Client: What is the target?

Consultant: A DUF6475 domain-containing protein from Betaproteobacteria, possibly just one domain of it.

Client: Here is its sequence: MIDADKPALFELVGNVYSFYAREASVFVFNVWWEAVKAYDLDAVSQAFSRHCANPDSGQFLPKPADVVKMLHGSTQDAALQAWAKVDRAVRGVGTWASVAFDDPLIHRVLHDMGGWSPLGRKEEREWPFLASEFVNRYRGYRGRSERPEYPPILLGDADAHNGRIGAEAGTPVLIGDAGRAALVVAGGACRPLVEFHRPEVLSLSAQSQQALLASAGIDEDMVALS

And the starting minibinder: SDEEEANRLIGVIQIWRIILDGRRHVLRVETVSRKASARVAAKAELTFPDGRTRRAPAMQVTVDASDQSIAEALLYLALASR

Modelled complex:
Amino acid sequence: MIDADKPALFELVGNVYSFYAREASVFVFNVWWEAVKAYDLDAVSQAFSRHCANPDSGQFLPKPADVVKMLHGSTQDAALQAWAKVDRAVRGVGTWASVAFDDPLIHRVLHDMGGWSPLGRKEEREWPFLASEFVNRYRGYRGRSERPEYPPILLGDADAHNGRIGAEAGTPVLIGDAGRAALVVAGGACRPLVEFHRPEVLSLSAQSQQALLASAGIDEDMVALS
Amino acid sequence: SDEEEANRLIGVIQIWRIILDGRRHVLRVETVSRKASARVAAKAELTFPDGRTRRAPAMQVTVDASDQSIAEALLYLALASR
């Protein structure tokens, strides 16, 4: 949250306290601010709603520690899931190709750690330390109000080499949810509301198949990953 | 043979009718893959209600992407292009 969010947080806390027939002092409002200011107001609001709707905890006034624990557990789970995605991508795609993940925080964290392509050269004994560093950095970004600047594409070894000699960069492999990965490449625009109706399906000519493979940069080194 | 079958190309055209911002659009998606491949090559052309078109350039997606997920990616990239 930013300082401009403080009045909205105090209103939210006041409303939650009133729901439980309690009144918050100025001291209590400041305790809440200090406890949750590192998180987005929307995330804090959702945590309050989940607490209040929970059949076990919802009869008790939430404490700052209850909300912080919920927010912390959520960011840890997200970080572990993000790392699992990176791990699978290194194994399944390799680091020769440039990639774009469906999560801009993955791009930010990998960039901070020296980039995508070096991961393919790390020794197995280094992998647990990379996982720990990634998780810690990811959680740090996940807890912030504003999304950090991030590289739209994570360069693989081929494109890093070509960039150094002025050659044209290839298209990235989209990893995870392809629609979200495309938004990450485009700078993280909000997902638009769209309805897809069942498509008509036709055969692609052999000439068009070969042209598309060439344009996309698919070659024979992809065969082993099926 | 098993090697010939694994390398056989599978190419399709999918013509998606989509509602975007309450208006009908057409998204023509081309995909090609090898049976044994982890990756799918794809491109698309979006046709607006007024007949204008925009292209999503050719790209690769992982084999676990659904047809609709690929179409969504290509739609967003076509909308972002000039």

Where is the site?

Consultant: Mainly along the target's tail. The binder's first strand pairs with target Glu195 to Leu204, its second helix meets the regions around target Ala178 and Phe196, and its sheet touches target Leu174, Leu212 and Leu213. All structures and effects here are computational: a prediction, not an assay, decides each outcome.

Client: Each round mutates the incumbent, the best binder so far. What does Gly11→Asn + Ala42→Val + Ala71→Pro do?

Consultant: Predicted affinity falls, and no reliable pose emerges. Gly11 pairs backbones with target Leu204, Ala42 grazes target Leu212, and Ala71 rests on target Phe196. Proline may disrupt the binder's helix, though it isn't tested alone.

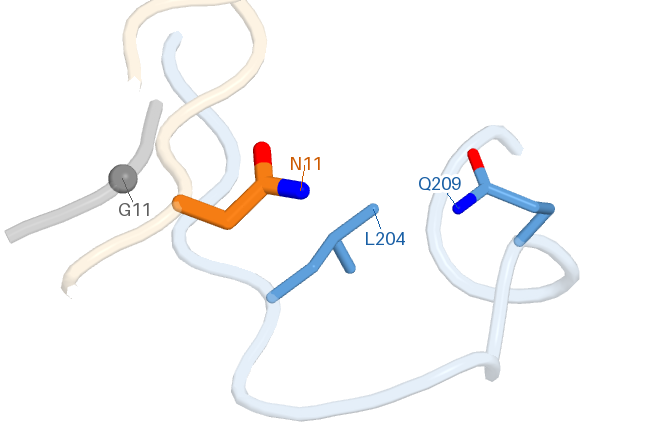
Gly11→Asn near target Leu204 and Gln209, with old side chains gray, new ones orange and target residues blue. Each close-up shows one of several predicted models, with close polar atoms joined by dashes; the discussion ignores those that don't recur across predictions.

Client: And Arg34→Lys + Tyr76→Val?

Consultant: The predicted effect is neutral. Tyr76 covers target Gly179, Ala182, Leu183, Arg191 and Pro192; in a shifted pose, the smaller valine keeps only Pro192. Position 34 stays peripheral. The contacts don't explain why this costs so little.

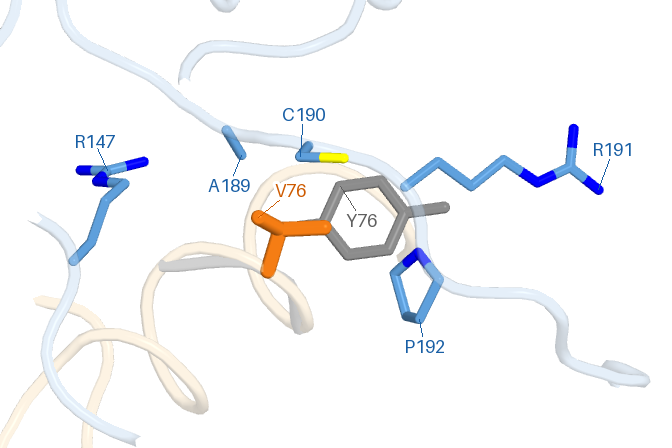
Tyr76→Val near target Arg191 and Pro192, old binder overlaid on the new pose.

Client: What about Leu9→Phe + Ala65→Met + Ser69→Thr?

Consultant: Predicted affinity holds steady. The pose moves: Phe9 trades target Gln209 for Met222, and Met65 reaches target Leu183. Position 69 loses its hydrogen bond to target Ala178, and Gln60 its pairing with target Leu174. Gains and losses may cancel.

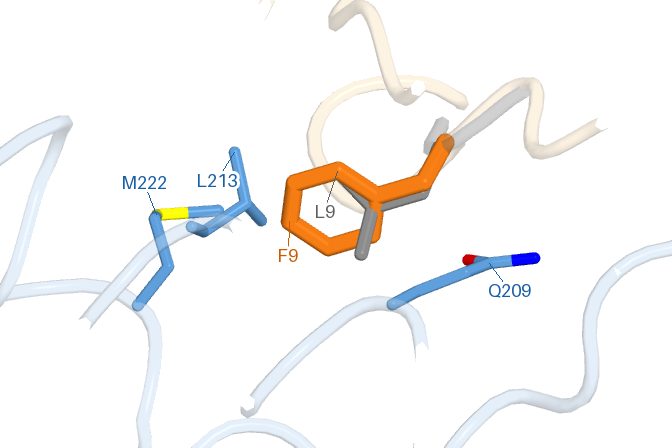
Leu9→Phe near target Gln209, Leu213 and Met222, old binder overlaid on the new pose.

Client: Ala58→Leu + Tyr76→Arg?

Consultant: The predicted effect is negative, with placement uncertain. Ala58 lies against target Ser215 and Ala216, where leucine might crowd, while arginine would bring positive charge near target Arg191.

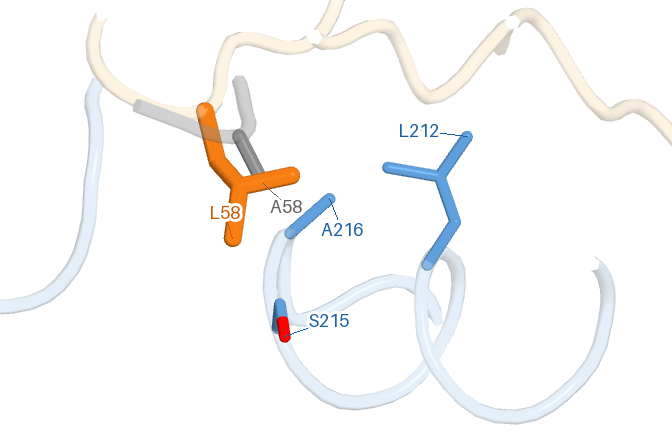
Ala58→Leu overlaid on the earlier pose near target Ser215 and Ala216.

Client: How does Trp16→Glu + Ile19→Asp + Ala58→Glu fare?

Consultant: Predicted affinity falls, leaving no dependable model. Trp16 lies across target Phe196, His197 and Pro199, and Ile19 pairs with target Glu195. Acids plausibly suit neither those rings nor that negative neighbor, and Glu58 adds further charge.

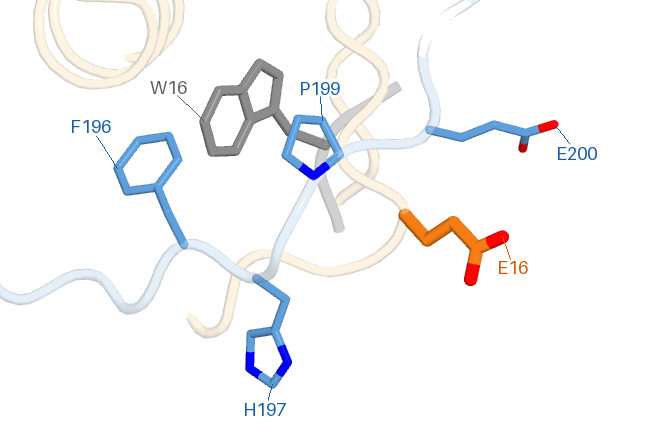
Trp16→Glu overlaid on the earlier pose near target Phe196, His197 and Pro199.

Client: Arg17→His + Val32→Ile?

Consultant: Little changes in predicted affinity, although the pose is doubtful. Arg17 bonds to target His197 through its backbone, and Val32 touches target Gln209, Leu212 and Leu213. Whether the replacements keep these contacts is unclear.

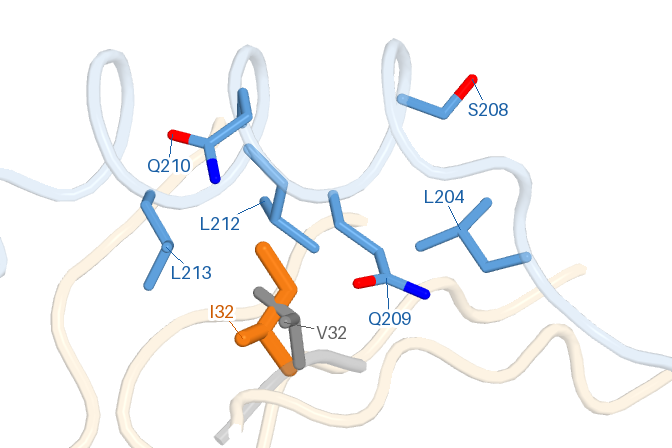
Val32→Ile overlaid on the earlier pose near target Gln209, Leu212 and Leu213.

Client: Arg17→Trp + Ile18→Met + Asp21→Pro?

Consultant: Here the predicted effect is negative. Ile18 sits on target Val194 and Phe196, while Asp21 only brushes target Leu193. The mutations may disturb this end of the paired strand, but no trustworthy pose shows how.

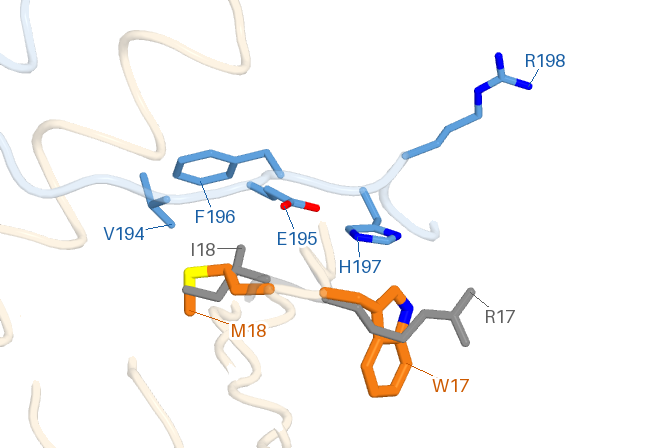
Arg17→Trp + Ile18→Met overlaid on the earlier pose along target Val194 to Arg198.

Client: What comes of Val32→Ala + Ala38→Pro + Ala65→Ser?

Consultant: Predicted affinity rises sharply, making this the incumbent. Ala32 keeps valine's partners with less bulk. Pro38 gains contact with target Gly92. Ser65 hydrogen-bonds to the backbone of target Gly176 and Ala178, where alanine had no hydroxyl to offer, and Thr62 also gains a bond to target Gly176. The fit seems closer, but no single mutation can take the credit.

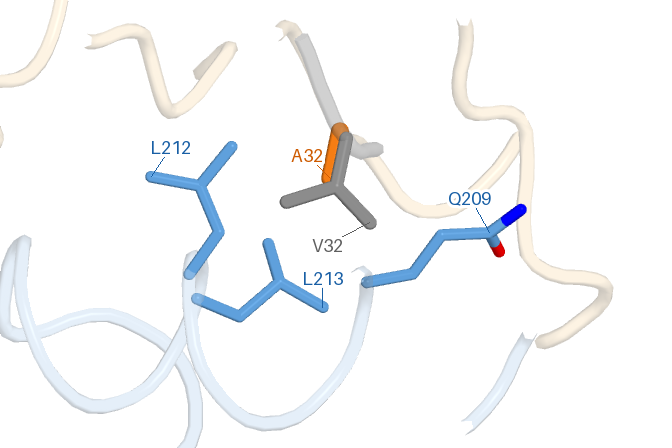
Val32→Ala beside target Gln209, Leu212 and Leu213.

Client: Arg17→Trp + Arg39→Lys?

Consultant: The predicted effect is strongly negative, and the pose becomes unreliable. Arg39 lies against target Val93 and Ile218 and hydrogen-bonds to the former's backbone. Lysine keeps the charge but may lack the reach; Trp17 could equally be responsible.

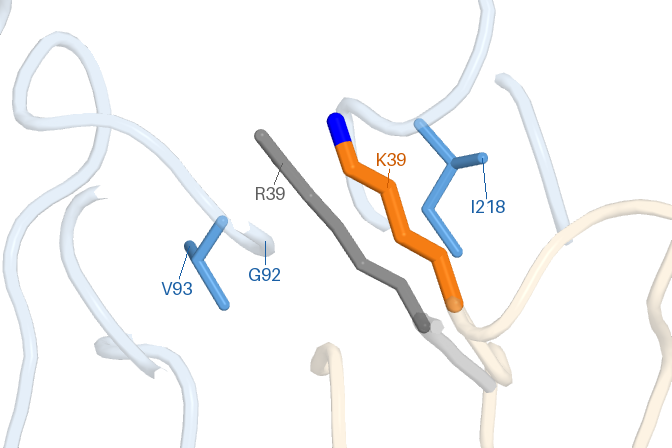
Arg39→Lys near target Gly92, Val93 and Ile218.

Client: Arg17→Glu + Ile18→Leu + Tyr76→His?

Consultant: Predicted affinity falls steeply. Glu17 preserves the backbone pairing, but Leu18 loses target Val194, and His76 gives up target Gly179 and Leu183, hardly reaching Pro192. Contacts with target Gly92 and Val93 also vanish. Since Val76 was tolerated earlier, the combined losses are a likelier cause than tyrosine's removal alone.

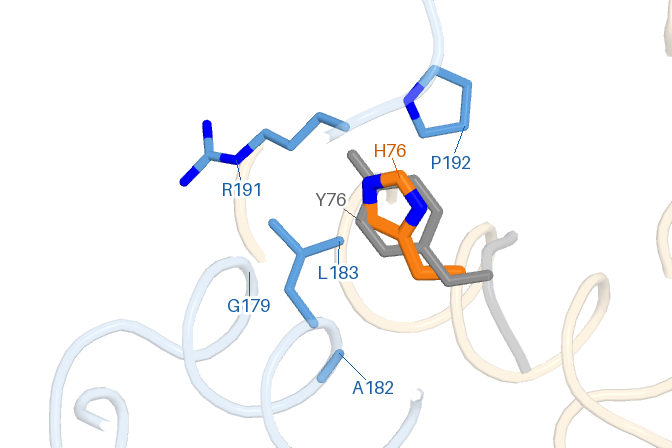
Tyr76→His near target Gly179, Leu183 and Pro192.

Client: Ile10→Leu + Trp16→Lys + Ala71→Val?

Consultant: A large negative effect is predicted, without a credible pose. Ile10 merely skims target Gln209, but Trp16 and Ala71 both touch target Phe196. Losing the aromatic ring and putting a branched residue in the helix could each unsettle that patch.

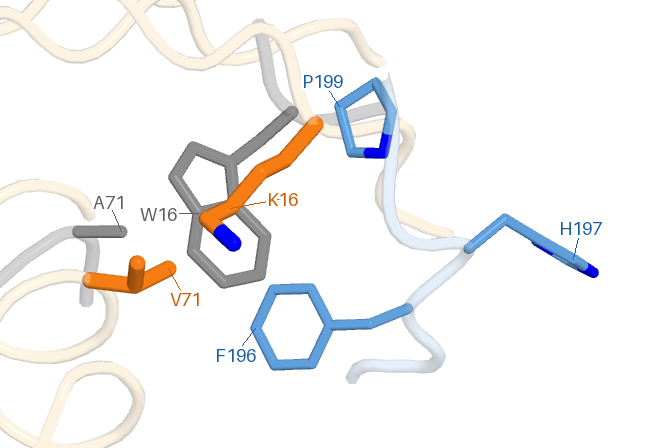
Trp16→Lys + Ala71→Val around target Phe196, His197 and Pro199.

Client: And Met59→Leu + Leu77→Phe?

Consultant: Predicted affinity rises substantially, and both mutations are carried forward. Leu59 keeps target Thr171 but releases Leu174. Leu77 had no consistent partner, whereas Phe77 reaches target Thr171 and Ala182, perhaps filling a gap with its ring. Tyr76 regains target Ala182, and Arg39 swaps its hydrogen bond for a salt bridge to target Asp221.

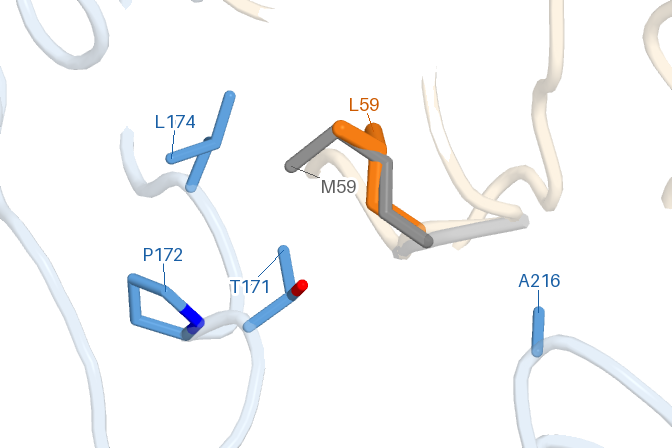
Met59→Leu near target Thr171 and Leu174.

Client: Gly11→Met + Ala41→Trp?

Consultant: The predicted effect is negligible, so the incumbent stays. Met11 exchanges pairing with target Leu204 for contacts with Gln209 and Leu213. Position 41 moves from target Leu212 and Leu213 to Met222 and Val223, and Leu9 loses target Gln209 and Gln210. The bulk seems to redistribute contacts.

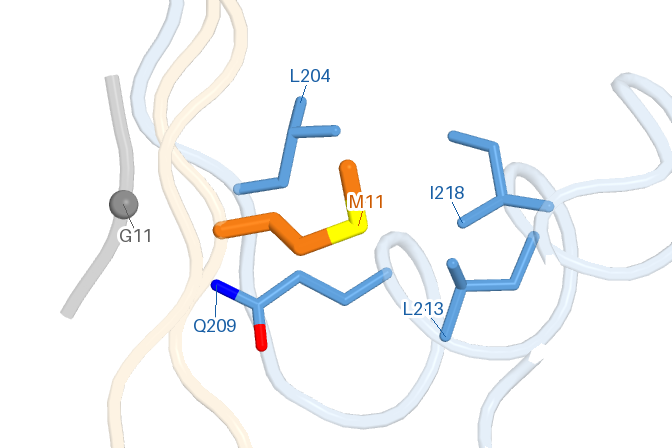
Gly11→Met among target Leu204, Gln209 and Leu213.

Client: Val12→Ala + Ser33→Arg?

Consultant: The predicted effect is positive, and this becomes the incumbent. Ala12 loosens valine's contact with target Val201, while Arg33, like serine, scarcely meets target Leu213. However, Leu9 gains target Ala206, and the Ile10 and Gly11 backbones now bond to target Gln209, replacing the pairing with Leu204. The benefit may come indirectly, from the strand resettling.

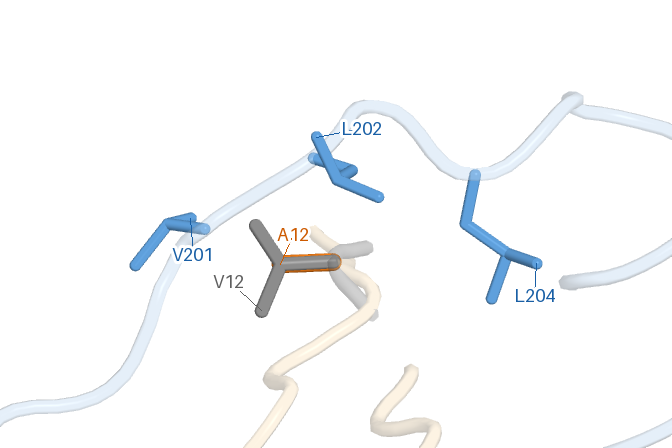
Val12→Ala near target Val201, Leu202 and Leu204.

Client: Gln60→Asp + Gln68→Val + Ala71→Phe?

Consultant: Predicted affinity falls heavily, with no convincing pose. Gln60 pairs with target Leu174, touches Val173 and Ile218, and hydrogen-bonds to Ala216; short, charged aspartate probably can't do all that. Gln68 and Ala71 border target Phe196, where phenylalanine might crowd.

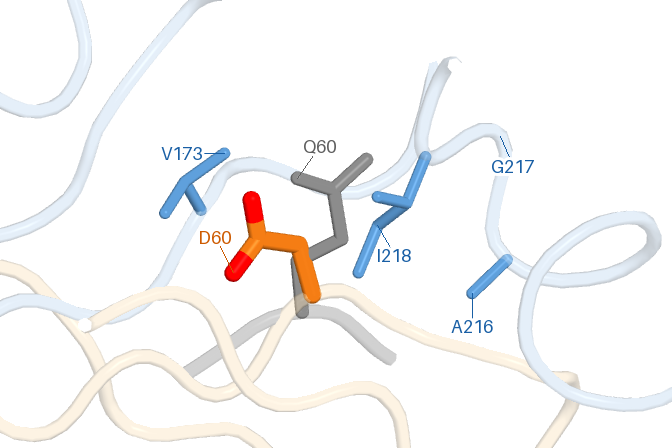
Gln60→Asp overlaid on the earlier pose near target Val173, Ala216 and Ile218.

Client: Which design comes out best?

Consultant: The one carrying Val12→Ala + Val32→Ala + Ser33→Arg + Ala38→Pro + Met59→Leu + Ala65→Ser + Leu77→Phe. Its predicted affinity is far above the start's, and its modelled interface is confident: SDEEEANRLIGAIQIWRIILDGRRHVLRVETARRKASPRVAAKAELTFPDGRTRRAPALQVTVDSSDQSIAEALLYFALASR

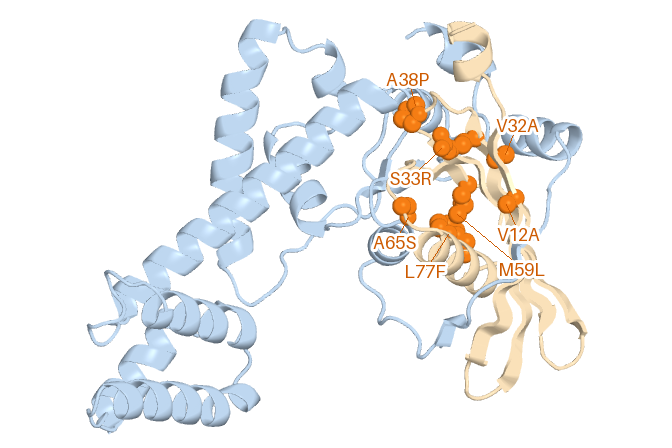
The final complex, target pale blue and binder pale orange, with mutated side chains as orange spheres.

Client: So what does this target want?

Consultant: The predictions favor backbone pairing: binder positions 13, 15, 17 and 19 along target Glu195 to Leu202, and Gln60 and Thr62 with target Leu174. They favor aromatic Trp16 and small Ala71 around target Phe196, hydrogen-bonding Ser65 and Ser69 by target Ala178, and aromatic Tyr76 and Phe77 over target Ala182. Alanine at 12 and 32 and Pro38 with Arg39 also feature in the best design.

They disfavor charge at 16, acids at 19 and 60, and larger residues at 58 or 71. Mutations always came in groups, so each preference is an inference.